The target was holo-[acyl-carrier-protein] synthase from Chlamydia pneumoniae.

Target sequence: MEIIHIGTDIIEISRIREAIATHGNRLLNRIFTEAEQKYCLEKTDPIPSFAGRFAGKEAVAKALGTGIGSVVAWKDIEVFKVSHGPEVLLPSHVYAKIGISKVILSISHCKEYATATAIALA

Starting nanobody, numbered sequentially along the chain: QLQLVESGGGLVQAGGSMRLSCAASGFTGNYIVGWHRQAPGKQRELVAKIFGDFEFYDDSVKGRFTISRDNTKNTVYLQMNSLKVEDTAVYYCAAVPINAGPAKIYWGQGTQVTVSS

Computed backbone of the complex, before any changes:
Amino acid sequence: MEIIHIGTDIIEISRIREAIATHGNRLLNRIFTEAEQKYCLEKTDPIPSFAGRFAGKEAVAKALGTGIGSVVAWKDIEVFKVSHGPEVLLPSHVYAKIGISKVILSISHCKEYATATAIALA
Amino acid sequence: QLQLVESGGGLVQAGGSMRLSCAASGFTGNYIVGWHRQAPGKQRELVAKIFGDFEFYDDSVKGRFTISRDNTKNTVYLQMNSLKVEDTAVYYCAAVPINAGPAKIYWGQGTQVTVSS
């Protein structure tokens, strides 16, 4: 497999906290799948987990070269946790349209920031 | 400051129903709110929580308990049906405000629920 693109994103966790404090579940329903919301909201403080997934979606969109929009929407990118870390689900037509076979994702955060890196592979 | 007042607890026979209420005051923003319970000699455990359209239930209460929210009254309810003796506990309302600072859990004083056989 060959590396086609890399994408990275960093976001202040406080920005996600303020956005959710202001907009509530309307924001969550626009950006995150039900599975992502369930995973994050099971935590005592879900905001760092939401921030990580937000950064993950941005990083994936950058690695795909599309950004978030009509080709790849927020909820087309689903981040889920497995034993080795986060993984990405995309619709099958996105893989074919972009010409990739896999997207690898890594997410990290500290007290104030969440960051993610995505690699698109062919 | 966010304050939580529970009501609705008491004695009920097994198989019966009960509704708990948690009135919140002192905060105008969004918050995650739910119910925990503590049986004698046990650790406090999460029973259910709600935020927007998201509802979470512990496996032991799925299908029997329903959490709901009336935003006009700033009140959260726990409808408990098909009650079992093992549901006997002190039930606490808990809330986590979403604001710019670190998360903090606010607790009510608790209400006793006793299920008799």
């Amino acid at each position: 497999m060959e590396i086609i693109h890399i994408g990275t994103d960093i976001i202040e966790i406080s920005r996600i906290r303020e956005a959710i404090a202001t907009h509530g579940n309307r924001l969550l329903n626009r950006i995150f799948t039900e599975a992502e919301q369930k995973y994050c909201l099971e935590k005592t403080d879900p905001i760092p987990s939401f921030a990580g997934r937000f950064a993950g979606k941005e990083a994936v969109a950058k690695a795909l070269g599309t950004g978030i929009g009509s080709v790849v929407a927020w909820k087309d990118i689903e981040v889920f946790k497995v034993s080795h870390g986060p993984e990405v689900l995309l619709p099958s037509h996105v893989y074919a349209k972009i010409g990739i076979s896999k997207v690898i994702l890594s997410i990290s955060h500290c007290k104030e920031y969440a960051t993610a890196t995505a690699i698109a592979l062919a | 400051q966010l304050q939580l007042v529970e009501s609705g607890g008491g004695l009920v026979q097994a198989g019966g129903s009960m509704r708990l209420s948690c009135a919140a005051s002192g905060f105008t923003g969004n918050y995650i709110v739910g119910w925990h319970r503590q049986a004698p000699g046990k650790q406090r455990e999460l029973v259910a929580k709600i935020f927007g359209d998201f509802e979470f239930y512990d496996d032991s209460v799925k299908g029997r308990f329903t959490i709901s929210r009336d935003n006009t009254k700033n009140t959260v309810y726990l409808q408990m049906n098909s009650l079992k003796v093992e549901d006997t506990a002190v039930y606490y309302c808990a809330a986590v405000p979403i604001n710019a600072g670190p998360a903090k859990i606010y607790w009510g004083q608790g209400t006793q629920v006793t299920v008799s056989s």

All structures and binding outcomes here were computed, and none was measured.

## Mutant 1: positions 56, 101 and 105

The first mutant combined F56->N, G101->D and I105->N. In the starting binder, F56 rested on target E42, G101 grazed R17, and I105 lay against T44.

The result was a large predicted gain, and this mutant became the baseline. D101 formed a salt bridge with target R17, while N56 kept only faint contacts and N105 had no lasting partner. Binder N30 added hydrogen bonds to the backbone of target A21 and T22. The charge pair may have helped, but no substitution was tested alone.

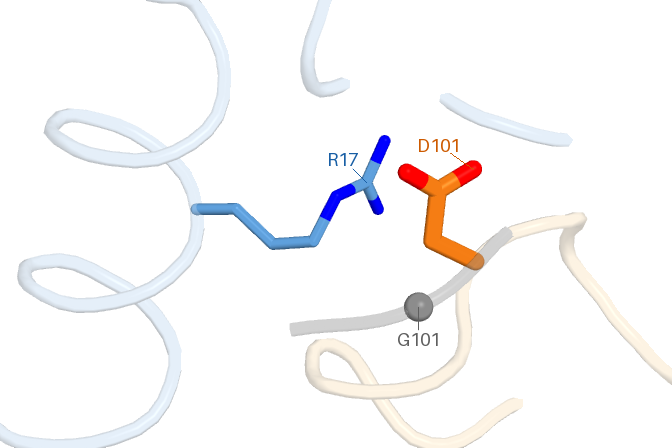
G101->D beside target R17, with the old side chain in gray, the new one in orange and the target in blue. Dashes in these pictures mark polar contacts in a single prediction; the text counts only contacts that most of the models share.

## Mutant 2: position 96

V96->Y put a large aromatic ring in CDR3, where valine had only brushed target T44.

Computed binding went down, so valine stayed. The tyrosine found no stable partner, and binder N30 lost its recently gained hydrogen bonds. The extra bulk may have nudged the binder without offering anything in return.

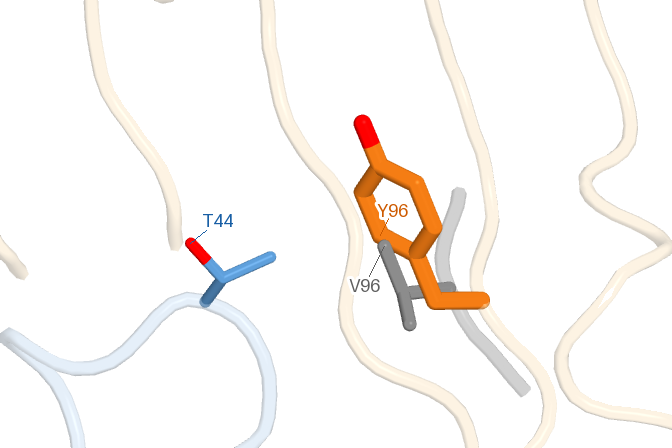
V96->Y, shown with target T44.

## Mutant 3: positions 52, 55, 96 and 100

Next came G52->F, E55->T, V96->R and A100->I. G52 and V96 had lightly touched target N25 and T44, respectively. E55 had no consistent contact, and the backbone of A100 hydrogen-bonded to target R17.

The calculation strongly disfavored the set, and it was dropped. The binder could not be placed reliably, leaving no contacts to explain the loss.

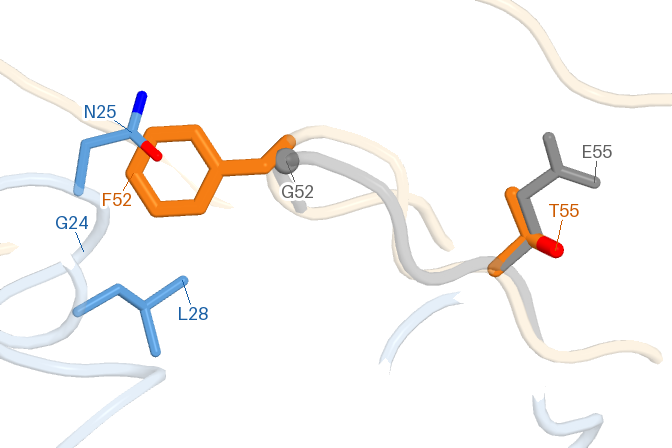
G52->F and E55->T with target G24, N25 and L28, the old binder overlaid on the new pose.

## Mutant 4: positions 55 and 96

E55->T and V96->R were then tried as a pair, replacing a glutamate with no regular partner and the valine at the edge of target T44.

This mutant was predicted to bind much more weakly, and the baseline held. R96 hydrogen-bonded to the backbone of T44, but the binder shifted and its N30 lost hold of target A21. Together with the tyrosine result, this suggested that position 96 tolerated bulk poorly.

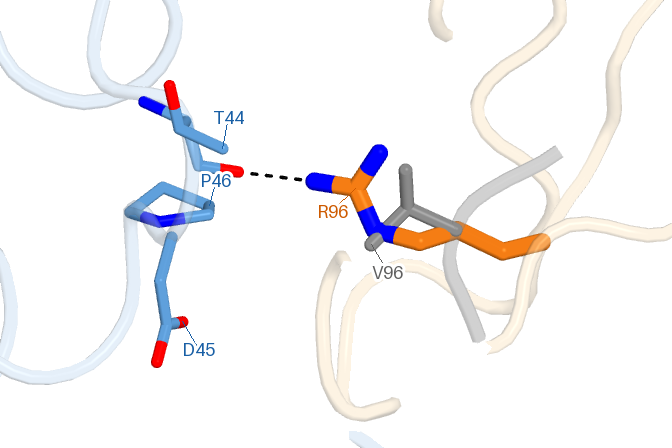
V96->R with target T44, D45 and P46.

## Mutant 5: positions 52 and 55

Another pair joined G52->F with E55->T. The glycine had skimmed target N25, while the glutamate made no persistent contact.

A large predicted loss ruled the pair out, and no trustworthy pose emerged. Glycine allows backbone shapes that other residues resist, so this version of CDR2 may have been strained, though the cause remained uncertain.

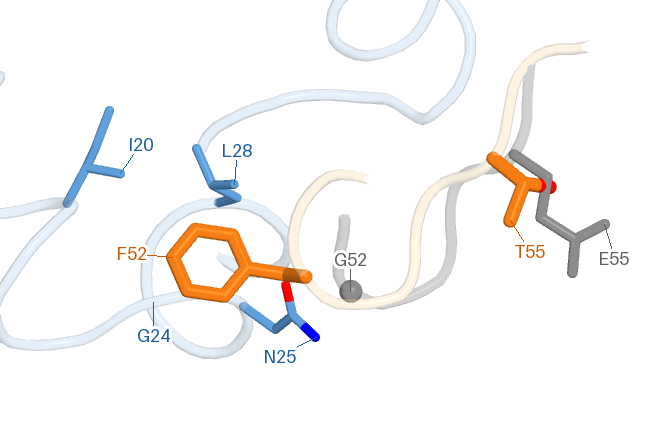
G52->F and E55->T with target I20, G24, N25 and L28.

## Mutant 6: positions 32, 51, 54 and 101

This mutant carried I32->V, F51->L, F54->T and D101->P. I32 had leaned on target P46, F51 on I20, L28 and L41, and F54 on L41. D101 supplied the salt bridge to R17.

Computed binding fell sharply, and the baseline was unchanged. With no dependable pose, blame was hard to assign. One suspect was the loss of the F51 ring, which had spanned three hydrophobic target side chains.

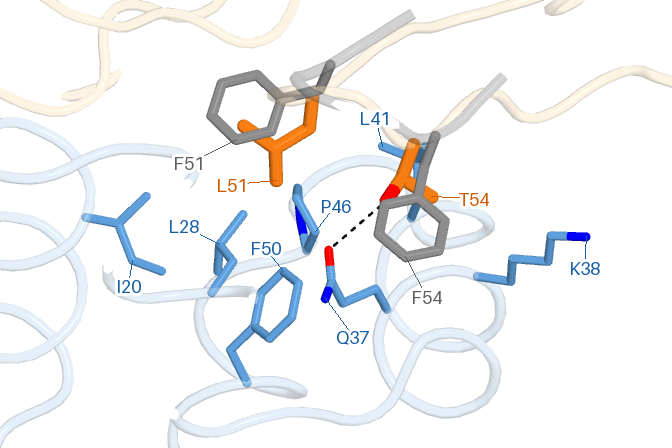
F51->L and F54->T with target I20, L28, Q37, K38, L41, P46 and F50.

## Mutant 7: positions 52, 53, 54 and 101

G52->F, D53->E and F54->T rewrote part of CDR2, alongside D101->P in CDR3. Beforehand, G52 just reached target N25, D53 hydrogen-bonded to N25 and N29, F54 sat on L41, and D101 paired with R17.

The combination was expected to help and became the baseline. F52 covered target G24, N25 and L28, E53 kept the bond to N25, and T54 fitted against Q37, K38 and L41. P101 rested on R17 without a salt bridge, and the backbone of binder E55 gained a hydrogen bond to target K38.

F52 had previously appeared only in losing mutants that retained F54. Perhaps the smaller threonine let the loop accommodate the new ring, although that pairing was not isolated.

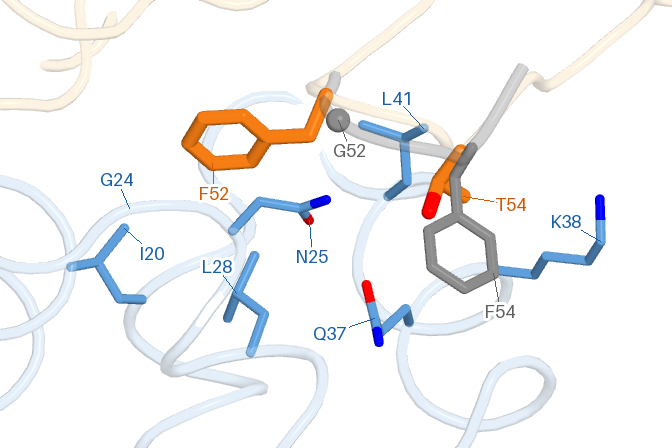
F54->T and G52->F with target I20, G24, N25, L28, Q37, K38 and L41.

## Mutant 8: positions 55 and 105

E55->Y changed the residue whose backbone now bonded to target K38, and N105->S shortened a side chain that grazed T44.

The calculation disfavored the pair, and neither was kept. Y55 preserved the backbone bond, while S105 had no regular contact. These small differences did not explain the loss.

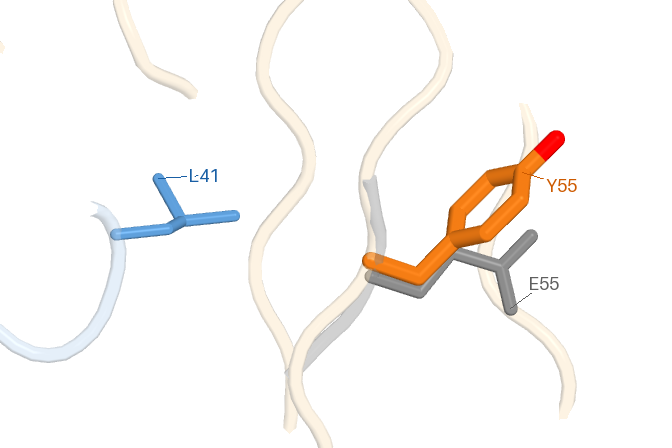
E55->Y, shown with target L41.

## Mutant 9: positions 49, 55, 96 and 98

The substitutions were K49->N, E55->Q, V96->L and I98->Y. K49 had hydrogen-bonded to the backbone of target L41 and K43. E55 and I98 bonded through their own backbones to K38 and R17, respectively. I98 also touched target I47, and V96 brushed T44.

Predicted binding was far weaker, so the set was discarded. No reliable pose was found. Asparagine may have been too short to replace lysine's hydrogen bonds, but the other substitutions could also have contributed.

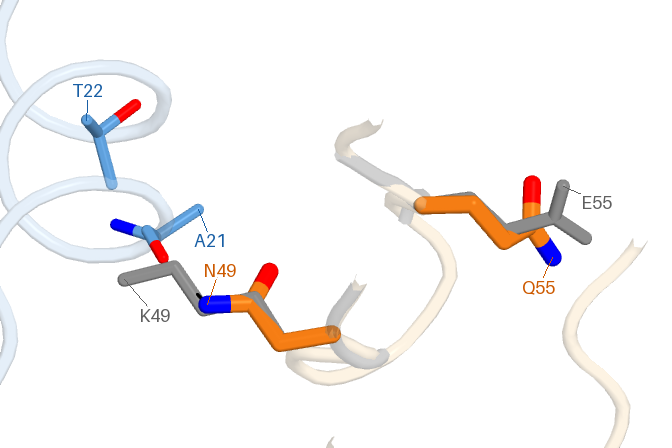
K49->N and E55->Q with target A21 and T22, the old binder overlaid on the new pose.

## Mutant 10: positions 32 and 99

I32->V trimmed a side chain lying on target L41 and P46, while N99->T replaced one resting on A21.

Computed binding was essentially unchanged, and the baseline stayed. V32 kept both partners, suggesting that isoleucine's extra carbon was dispensable. T99 left A21 and only skimmed R17. Binder F51 gained contacts with target P46 and F50, without a net benefit.

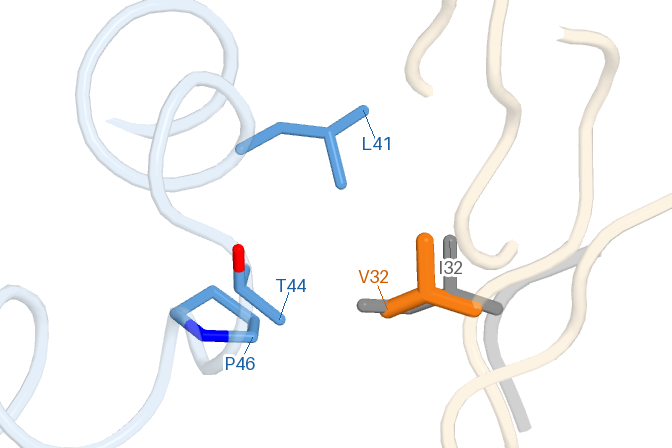
I32->V with target L41, T44 and P46.

## Mutant 11: positions 30, 32 and 49

N30->F, I32->M and K49->W came together. N30 had hydrogen-bonded to the target backbone at I20, and K49 at L41 and K43, while I32 contacted L41 and P46.

The trio was expected to hurt considerably and was not carried forward. Its pose was too uncertain to interpret. Exchanging two polar anchors for bulky rings plausibly cost both hydrogen bonds and fit.

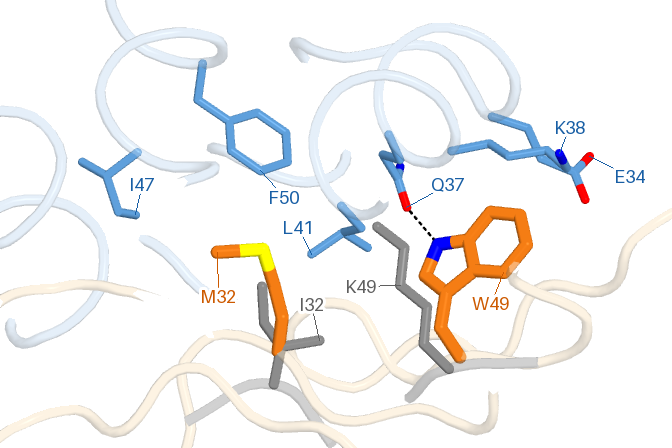
K49->W and I32->M with target E34, Q37, K38, L41, I47 and F50, the old binder overlaid on the new pose.

## Mutant 12: positions 51, 52, 54 and 99

This mutant combined F51->R, F52->H, T54->V and N99->E. Between them, the phenylalanines had covered target G24, N25, L28 and L41. T54 met Q37, K38 and L41, and N99 met A21.

The predicted loss was large, and the baseline stood. No convincing pose remained, but placing charged arginine where a ring had covered two leucines was a likely liability.

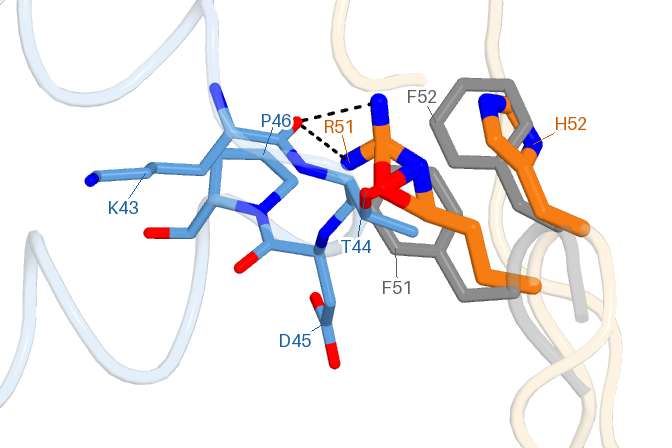
F51->R and F52->H with target K43, T44, D45 and P46, the old binder overlaid on the new pose.

## Mutant 13: positions 54 and 101

T54->I replaced the threonine against target Q37, K38 and L41, and P101->D restored aspartate where proline touched R17.

Computed binding dropped steeply, and both were rejected. I54 kept the same neighbors, but binder E55 lost its backbone bond to K38. D101 regained the salt bridge while also sitting near the negatively charged target D45. That repulsion, or a disturbed CDR2, may have outweighed the attraction to R17.

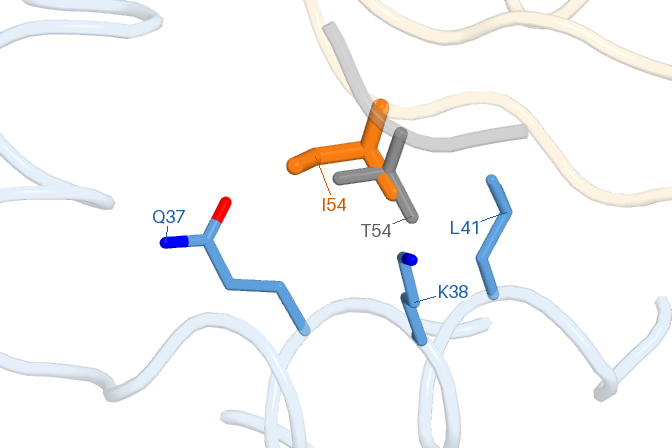
T54->I with target Q37, K38 and L41.

## Mutant 14: position 32

I32->V returned alone, at the site touching target L41 and P46.

It gave a slight predicted gain and entered the baseline. Valine kept the same partners, so the contacts offered no clear reason. N99->T may have masked this small benefit earlier.

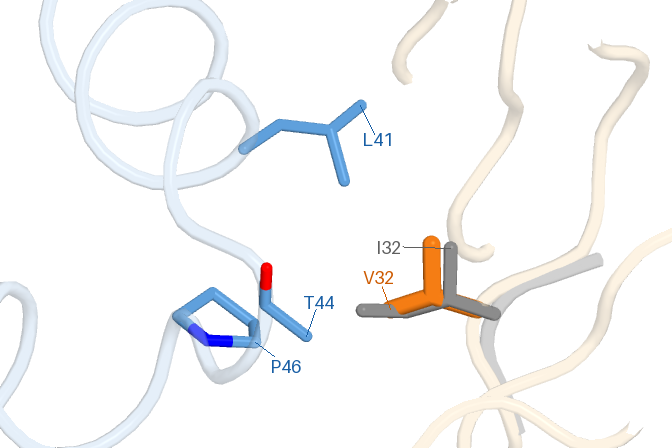
The single substitution I32->V with target L41, T44 and P46.

## Mutant 15: position 105

N105->Q lengthened an amide side chain that made glancing contact with target T44.

The calculation showed no real preference, so asparagine remained. Glutamine touched T44 just as lightly, consistent with a position at the rim of the interface.

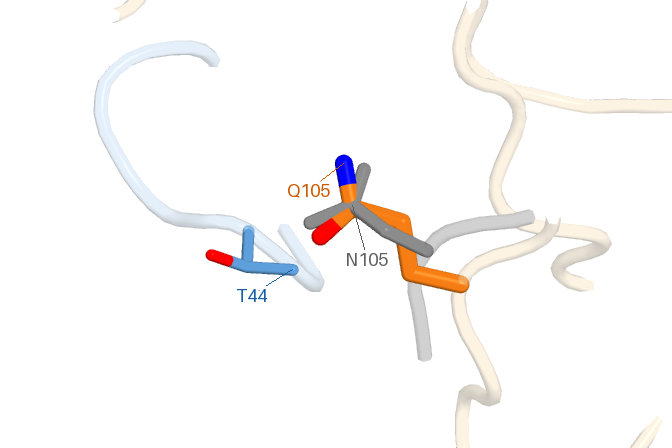
N105->Q, shown with target T44.

## Mutant 16: positions 55 and 56

E55->T was paired with N56->L. The backbone of E55 had bonded to target K38, while N56 bonded to the backbone of K38 and touched L41.

The mutant was predicted to bind more tightly, and both substitutions were kept. T55 preserved its backbone bond. L56 gave up asparagine's hydrogen bond but lay against L41 and E42, and binder F51 gained contact with target I20. Better nonpolar packing was a plausible reason, though leucine was not tested alone.

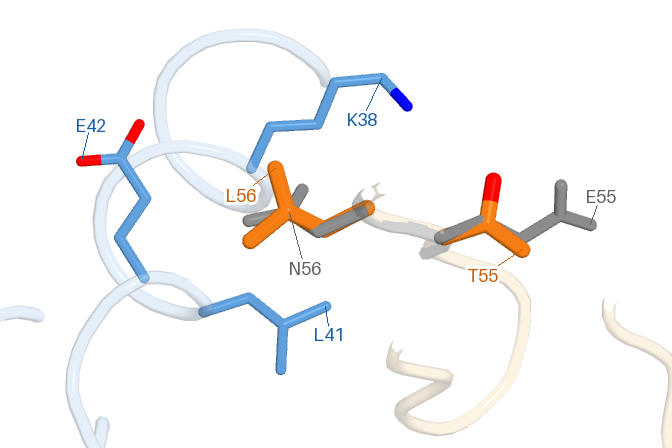
N56->L and E55->T with target K38, L41 and E42.

## What the predictions favored

Mutant 16 was the best overall, with a large predicted gain over the start. It carried I32->V, G52->F, D53->E, F54->T, E55->T, F56->L, G101->P and I105->N.

Final sequence: QLQLVESGGGLVQAGGSMRLSCAASGFTGNYVVGWHRQAPGKQRELVAKIFFETTLYDDSVKGRFTISRDNTKNTVYLQMNSLKVEDTAVYYCAAVPINAPPAKNYWGQGTQVTVSS

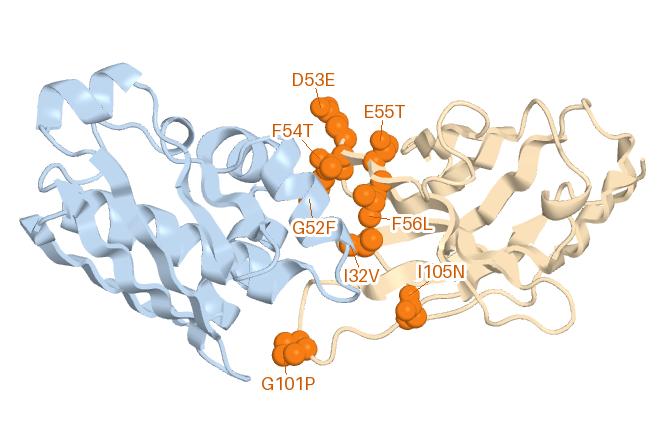
The final complex, with the target in pale blue, the binder in pale orange and side chains that differ from the start as orange spheres.

The predictions favored hydrophobic cover for target I20, L28, L41, P46 and F50. The binder supplied it with aromatic rings at 51 and 52, a compact valine at 32 and leucine at 56. Polar binder residues surrounded this patch: N30 and K49 bonded to the target backbone, E53 to N25, and the small T54 to Q37. Binder positions 55 and 98 added hydrogen bonds through their own backbones, and proline at 101 met target R17 without needing a charge.

The calculation disfavored bulk at 96, as well as every combination that replaced K49 or F51, although neither was changed alone. Context mattered too: F52 and T55 brought a large predicted loss in one version of CDR2, yet both belonged to the best design. The favored arrangement kept threonine at 54 alongside the ring at 52, and avoided trading established backbone hydrogen bonds for a bigger side chain or an extra charge pair.